# A nanobody against a condensation domain-containing protein

The target is a condensation domain-containing protein, and the sequence used here may be just one domain of it. The site is a mixed surface of helices, short strands and connecting loops.

Target sequence: MNPTQYMYLGPNRPFGLPLVTRAIFRGDPEKTFPQLSALFEQHKELRTLFVPVAELATSRMLLTMQGTALHNAYAAIKSASAKARK

The binder is a 120-residue nanobody (VHH), numbered sequentially along its chain rather than by an antibody scheme.

Starting nanobody: QVQLQESGGGLVQAGGSLRLSCAASGSNSDFQFWGWYRQAPGKEREQVAGIHRSWYADYADSVKGRFTISRDNDTVYLQMNSLKPEDTAVYYCAALIPRSEGSDRPKLYWGQGTQVTVSS

Nothing here has been tested at the bench: all structures and all effects on binding are computed. Each round makes one or more swaps in the baseline, the best design so far, and is compared with it. Swaps are always in the binder.

## The helix around target Thr58

Round 1 makes Phe33His in CDR1 with Arg105Gln and Leu108Gln in CDR3, and predicted binding is improved. The starting nanobody cannot be placed reliably on the target, so there are no earlier contacts to compare. Now His33 rests against target Thr58 and Leu62, Gln108 lies against target Met65, and Gln105 has no persistent partner. Histidine keeps a flat ring while being smaller and more polar than phenylalanine, which may suit a partly polar surface. The gain belongs to the swaps as a group, and all three enter the baseline.

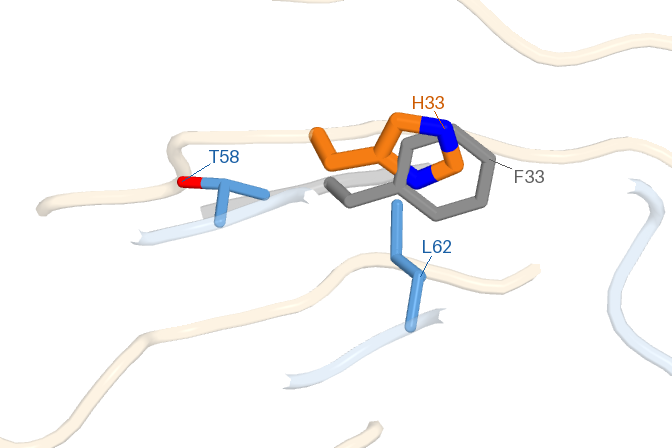
Phe33His beside target Thr58 and Leu62, with the old side chain in gray, the new one in orange and target residues in blue. The close-ups each come from a single predicted structure, whose polar contacts are dashed; some don't hold up in repeat predictions, and the text doesn't count them.

Round 2 pairs His52Gly in CDR2 with Pro98Leu in CDR3, giving a far better predicted binder. His52 hydrogen-bonds to target Glu55 and leans on Thr58, whereas Gly52 only grazes Glu55. In exchange, the backbones of binder Arg53 and Ser54 gain hydrogen bonds to that glutamate, perhaps because losing the ring lets the loop approach. Leu98 keeps the proline's contact with target Met61 and extends it to Ala57 and Thr58. Either change could drive the gain, and both are carried forward.

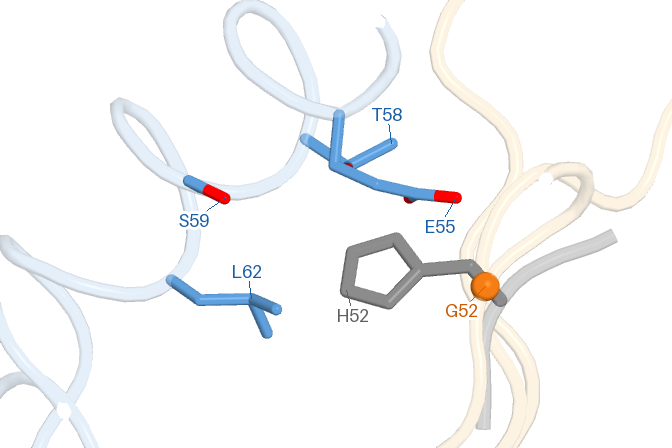
His52Gly with target Glu55, Thr58, Ser59 and Leu62.

## CDR2 and CDR3 around target Pro52, Glu55 and Met61

Round 3 combines Ser54Gly and Tyr56Trp in CDR2, and predicted binding is sharply reduced. Gly54 retains the backbone hydrogen bond to target Glu55 but lacks the serine hydroxyl that also bonds to it. Trp56 sits on target Pro52, as the tyrosine does, and reaches Glu55 too. Elsewhere, binder Arg53 loses its bond to Glu55 and binder Tyr37 leaves target Thr68. Weaker polar support for the glutamate is a plausible cause, though the larger ring may also shift the loop.

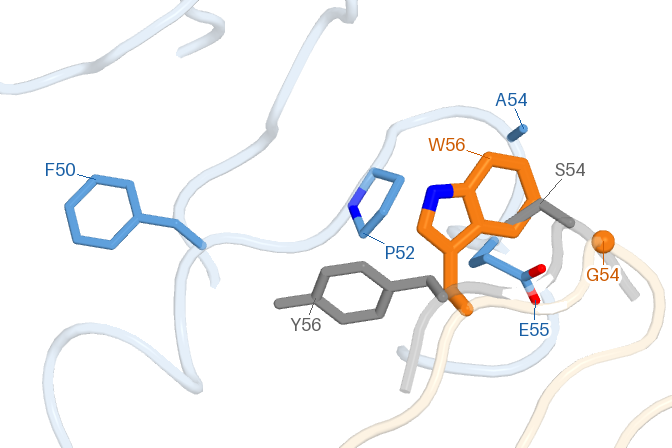
Tyr56Trp and Ser54Gly with target Phe50, Pro52, Ala54 and Glu55.

In round 4, Ser54Gly comes with Pro106Phe in CDR3, and the variant underperforms badly in silico. In the baseline, Ser54 bonds to target Glu55 and Pro106 touches target Met61; the variant has no dependable binding geometry. Both swaps give a loop more backbone freedom, which could be costly, but their effects cannot be separated.

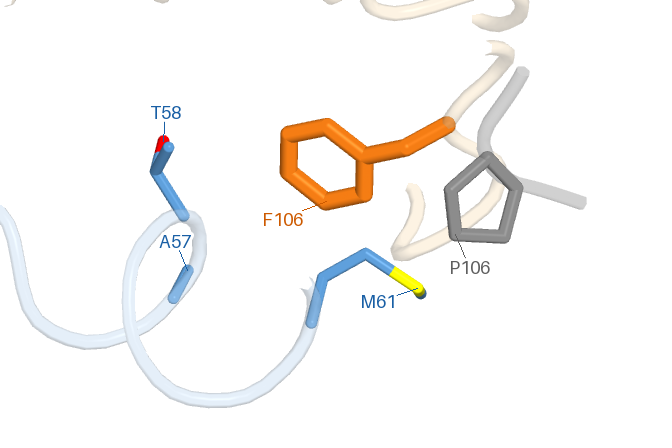
Pro106Phe with target Ala57, Thr58 and Met61.

Round 5 brings Asp58Asn in CDR2 and Leu96Phe in CDR3, a pair computed to be strongly unfavorable. Asn58 brushes target Thr48 and Ala69 as lightly as the aspartate does. Leu96 nestles against target Thr58 and Leu62, while Phe96 meets Met65 instead, suggesting that the ring does not fit the leucine's space. Binder Lys64 gains a hydrogen bond to the backbone of target Lys44, and the contact between binder Tyr37 and target Thr68 disappears.

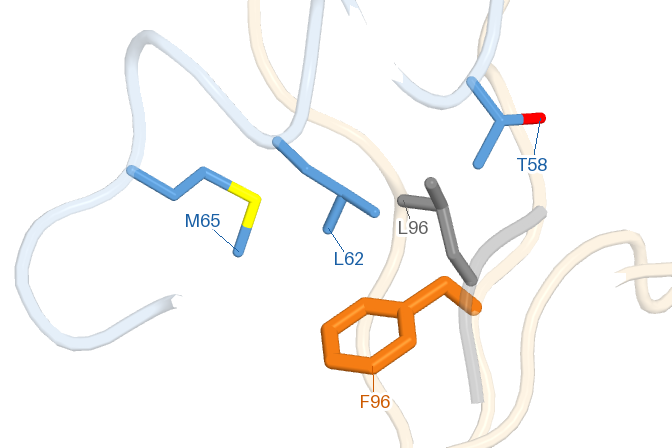
Leu96Phe with target Thr58, Leu62 and Met65.

Round 6 makes Tyr56Asn alone, which is predicted to be severely damaging. Tyr56 lies against target Pro52, and with asparagine there the nanobody no longer docks convincingly. Aromatic rings pair well with the ring of proline, and a short polar amide probably cannot replace that broad surface.

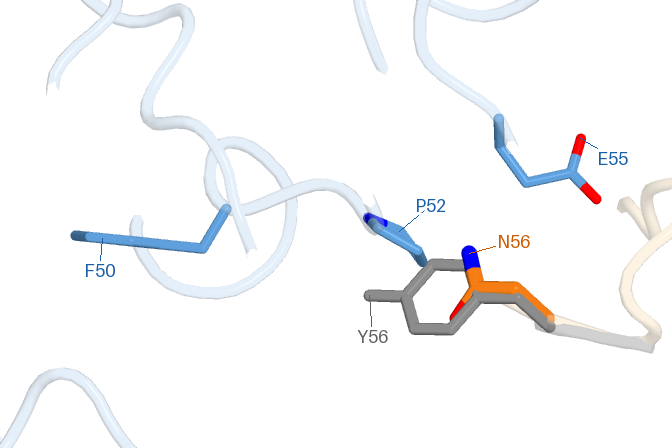
Tyr56Asn with target Phe50, Pro52 and Glu55.

With Gly52Ala and Tyr56Gly, round 7 yields a much poorer predicted binder whose placement is uncertain. Gly56 has no side chain to cover target Pro52, and Ala52 adds a methyl group where the baseline passes close to target Glu55. In light of round 6, losing the tyrosine could be enough, so little can be concluded about the alanine.

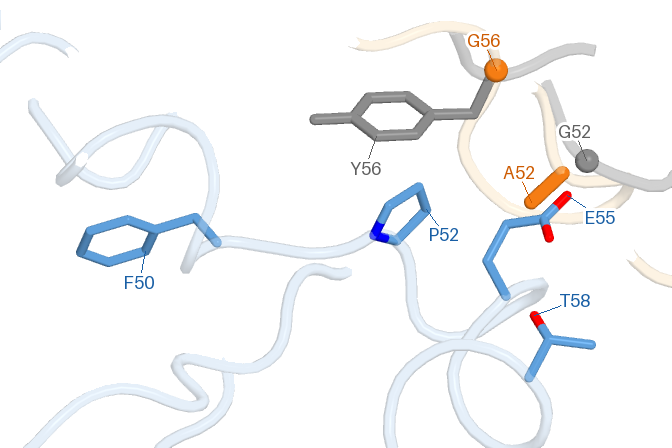
Tyr56Gly and Gly52Ala, laid onto the baseline's pose, with target Phe50, Pro52, Glu55 and Thr58.

## The helix face and its neighboring loop

Round 8 introduces His33Tyr in CDR1 and Lys107Thr in CDR3, and predicted binding is greatly reduced. Tyr33 touches the same target residues as histidine, Thr58 and Leu62, and neither residue at 107 has a lasting contact. The losses lie elsewhere: binder Tyr37, Gln47 and Leu96 come away from target Thr68, Ala69 and Leu62, respectively. The longer tyrosine may prop the surfaces apart, although an indirect effect of Thr107 on CDR3 is also possible.

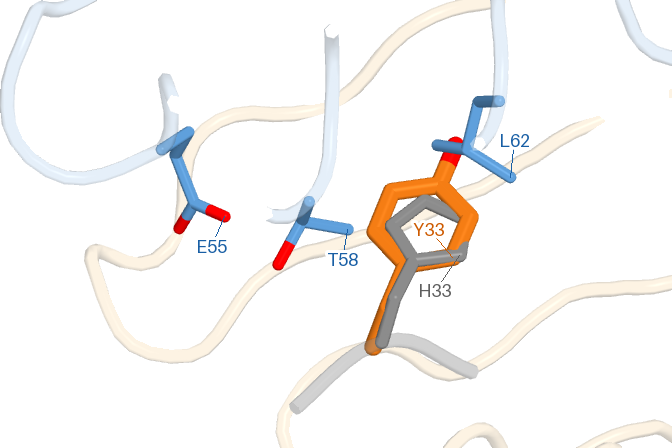
His33Tyr with target Glu55, Thr58 and Leu62.

Round 9 changes CDR2 by Gly52Tyr, Ser54Ala and Tyr56Trp, and the result falls far below the baseline in silico. No trustworthy complex emerges. The swaps put a large ring where glycine skims target Glu55, remove the hydroxyl that bonds to it, and enlarge the residue over target Pro52. Crowding and lost hydrogen bonding are both reasonable suspects.

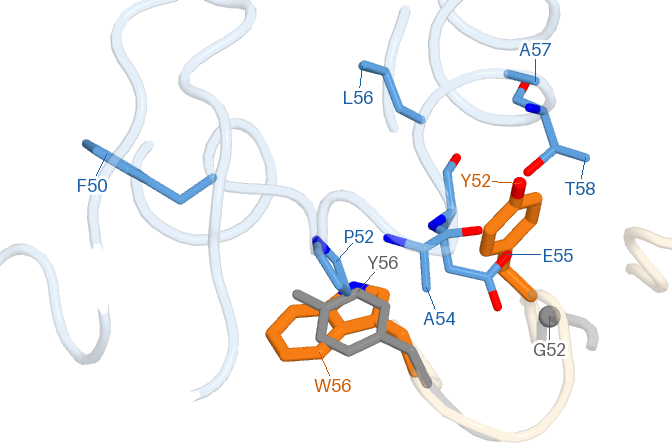
Tyr56Trp and Gly52Tyr, laid onto the baseline's pose, with target Phe50, Pro52 and Ala54 through Thr58.

In round 10, Ser54Leu, Asp58Glu and the reversion Leu98Pro are together computed to be highly unfavorable. The binding geometry becomes unclear, so only the old contacts offer clues. Leu54 cannot offer target Glu55 a side-chain hydrogen bond, and proline at 98 had less reach along the helix than the leucine covering target Ala57, Thr58 and Met61. Glu58 keeps a negative charge at a position that only lightly meets target Thr48 and Ala69.

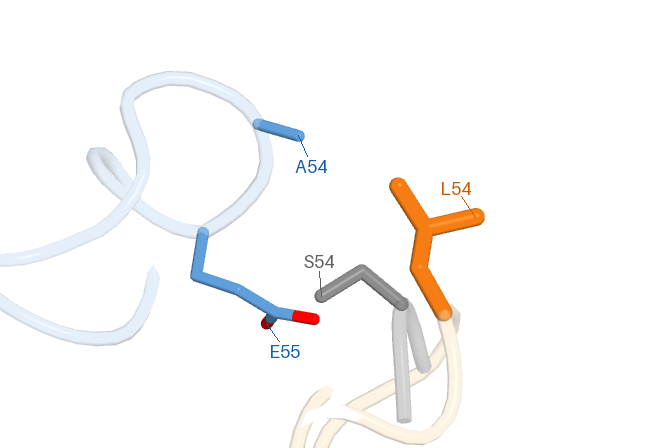
Ser54Leu with target Ala54 and Glu55.

Round 11 joins Tyr56Leu to Pro106Asn, and predicted binding is again steeply reduced, with the nanobody's position unresolved. The original residues contact target Pro52 and Met61, respectively. Leucine is hydrophobic but has no flat ring, and asparagine is more polar and flexible than proline. Either mismatch might account for the drop.

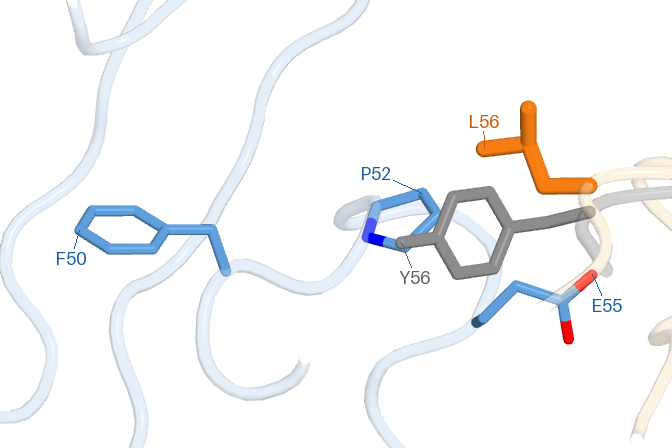
Tyr56Leu with target Phe50, Pro52 and Glu55.

Round 12 makes the single swap Leu96Val, which is predicted to be very damaging. The baseline leucine reaches target Thr58 and Leu62, but the valine variant finds no reliable orientation. Valine is shorter and branches next to the backbone, so it may fall short of the helix. Taken with Phe96 in round 5, this suggests that shape matters here as well as hydrophobicity.

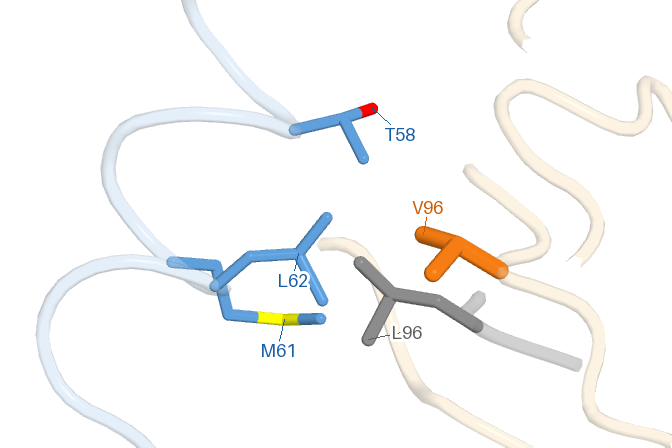
Leu96Val with target Thr58, Met61 and Leu62.

Tyr56Asn and Pro106Ile make up round 13, which heavily underperforms in silico and cannot be docked with confidence. The swaps replace the residues touching target Pro52 and Met61. Isoleucine could in principle suit a methionine, but Tyr56Asn is already damaging alone. The round shows only that Ile106 does not rescue it.

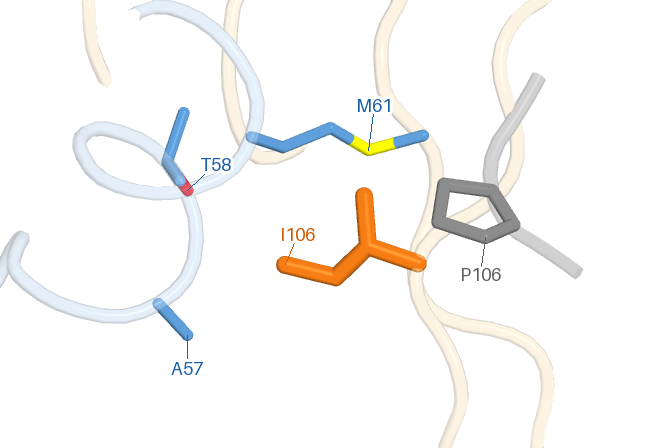
Pro106Ile with target Ala57, Thr58 and Met61.

## Target Ala69 and the Phe50 strand

Round 14 makes Asp58Ile alone, and predicted binding is greatly improved. The aspartate only skims target Thr48 and Ala69, while isoleucine settles against Ala69 and Leu70. This patch appears to want a nonpolar side chain, since asparagine in round 5 removes the charge without making closer contact. Binder Tyr56 also gains a hydrogen bond to the backbone of target Phe50, binder Lys64 bonds to the backbone of target Lys44, and binder Asp61 meets target Glu45. Binder Tyr37 leaves target Thr68 here too, so that loss alone is unlikely to explain the earlier setbacks. Ile58 joins the baseline.

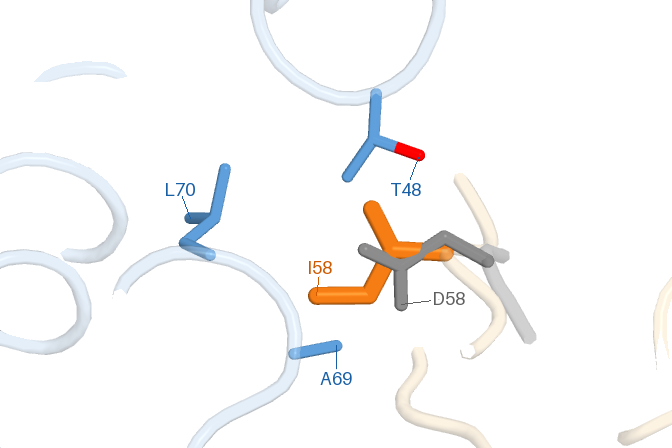
Asp58Ile with target Thr48, Ala69 and Leu70.

Round 15 applies Arg53Glu and Tyr56Ile to this baseline and produces a far poorer predicted binder. Glu53 preserves the backbone hydrogen bond to target Glu55, though it brings a like charge into the neighborhood. Ile56 still touches target Pro52 but cannot bond to the Phe50 backbone, and binder Ile58 loses target Leu70. The missing tyrosine is a likely contributor, but the charge reversal may share the cost.

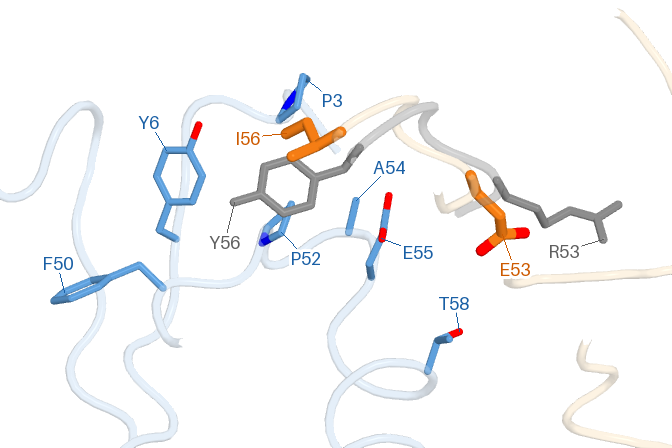
Tyr56Ile and Arg53Glu with target Tyr6, Phe50, Pro52, Glu55 and nearby residues.

Round 16 makes Tyr56Gly by itself, and the swap is computed to be strongly unfavorable. Both the contact with target Pro52 and the hydrogen bond to the Phe50 backbone vanish, leaving glycine without a consistent partner. Even with Ile58 present, the interface appears to depend on the tyrosine.

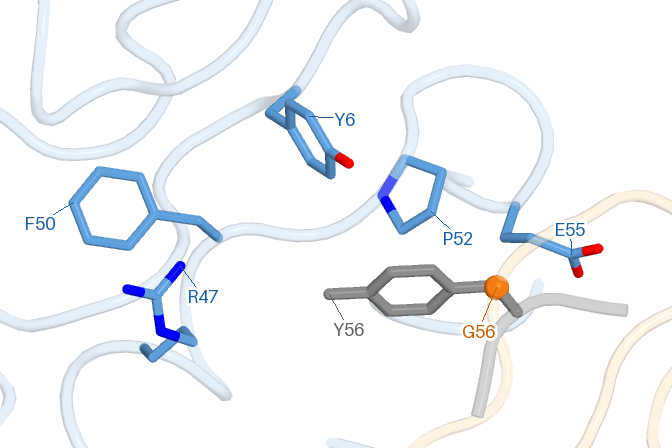
Tyr56Gly with target Tyr6, Arg47, Phe50, Pro52 and Glu55.

## The whole interface

The best design comes from round 14 and carries Phe33His, His52Gly, Asp58Ile, Pro98Leu, Arg105Gln and Leu108Gln. It is a far better predicted binder than the start, and its interface is modelled with confidence.

Final nanobody: QVQLQESGGGLVQAGGSLRLSCAASGSNSDFQHWGWYRQAPGKEREQVAGIGRSWYAIYADSVKGRFTISRDNDTVYLQMNSLKPEDTAVYYCAALILRSEGSDQPKQYWGQGTQVTVSS

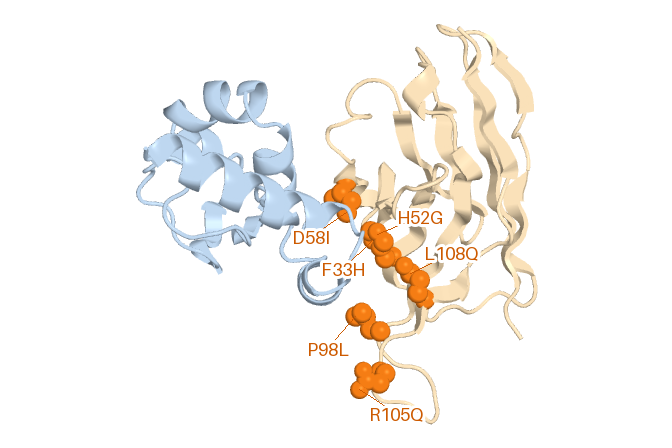
The final complex, with the target in pale blue, the binder in pale orange and side chains that differ from the start as orange spheres.

The predictions favor an aliphatic side chain at binder position 58, with isoleucine covering target Ala69 and Leu70, and tyrosine at 56, whose ring and hydroxyl suit target Pro52 and the Phe50 backbone. On the target helix they favor Leu96 against Leu62, alongside His33, Leu98 and Pro106 across Ala57, Thr58, Met61 and Leu62. Target Glu55 appears best served by a compact CDR2, with Gly52 leaving room, Arg53 and Ser54 offering backbone hydrogen bonds, and the serine adding its hydroxyl. The evidence is clearest for positions 56, 58 and 96, since the others change only in combination.

The framework also contributes in the model: binder Gln47 bonds to the backbone of target Gly67 and Ala69, and binder Lys64 to target Thr48 and the Lys44 backbone. Binder Asp61 sits near the like-charged target Glu45, a possible weakness that remains untested.

The predictions argue against replacing Tyr56, shortening or enlarging Leu96, and leaving an acidic residue at 58. More tentatively, they disfavor bulky rings at 33 and 52 and the loss of either the Ser54 hydroxyl or Pro106.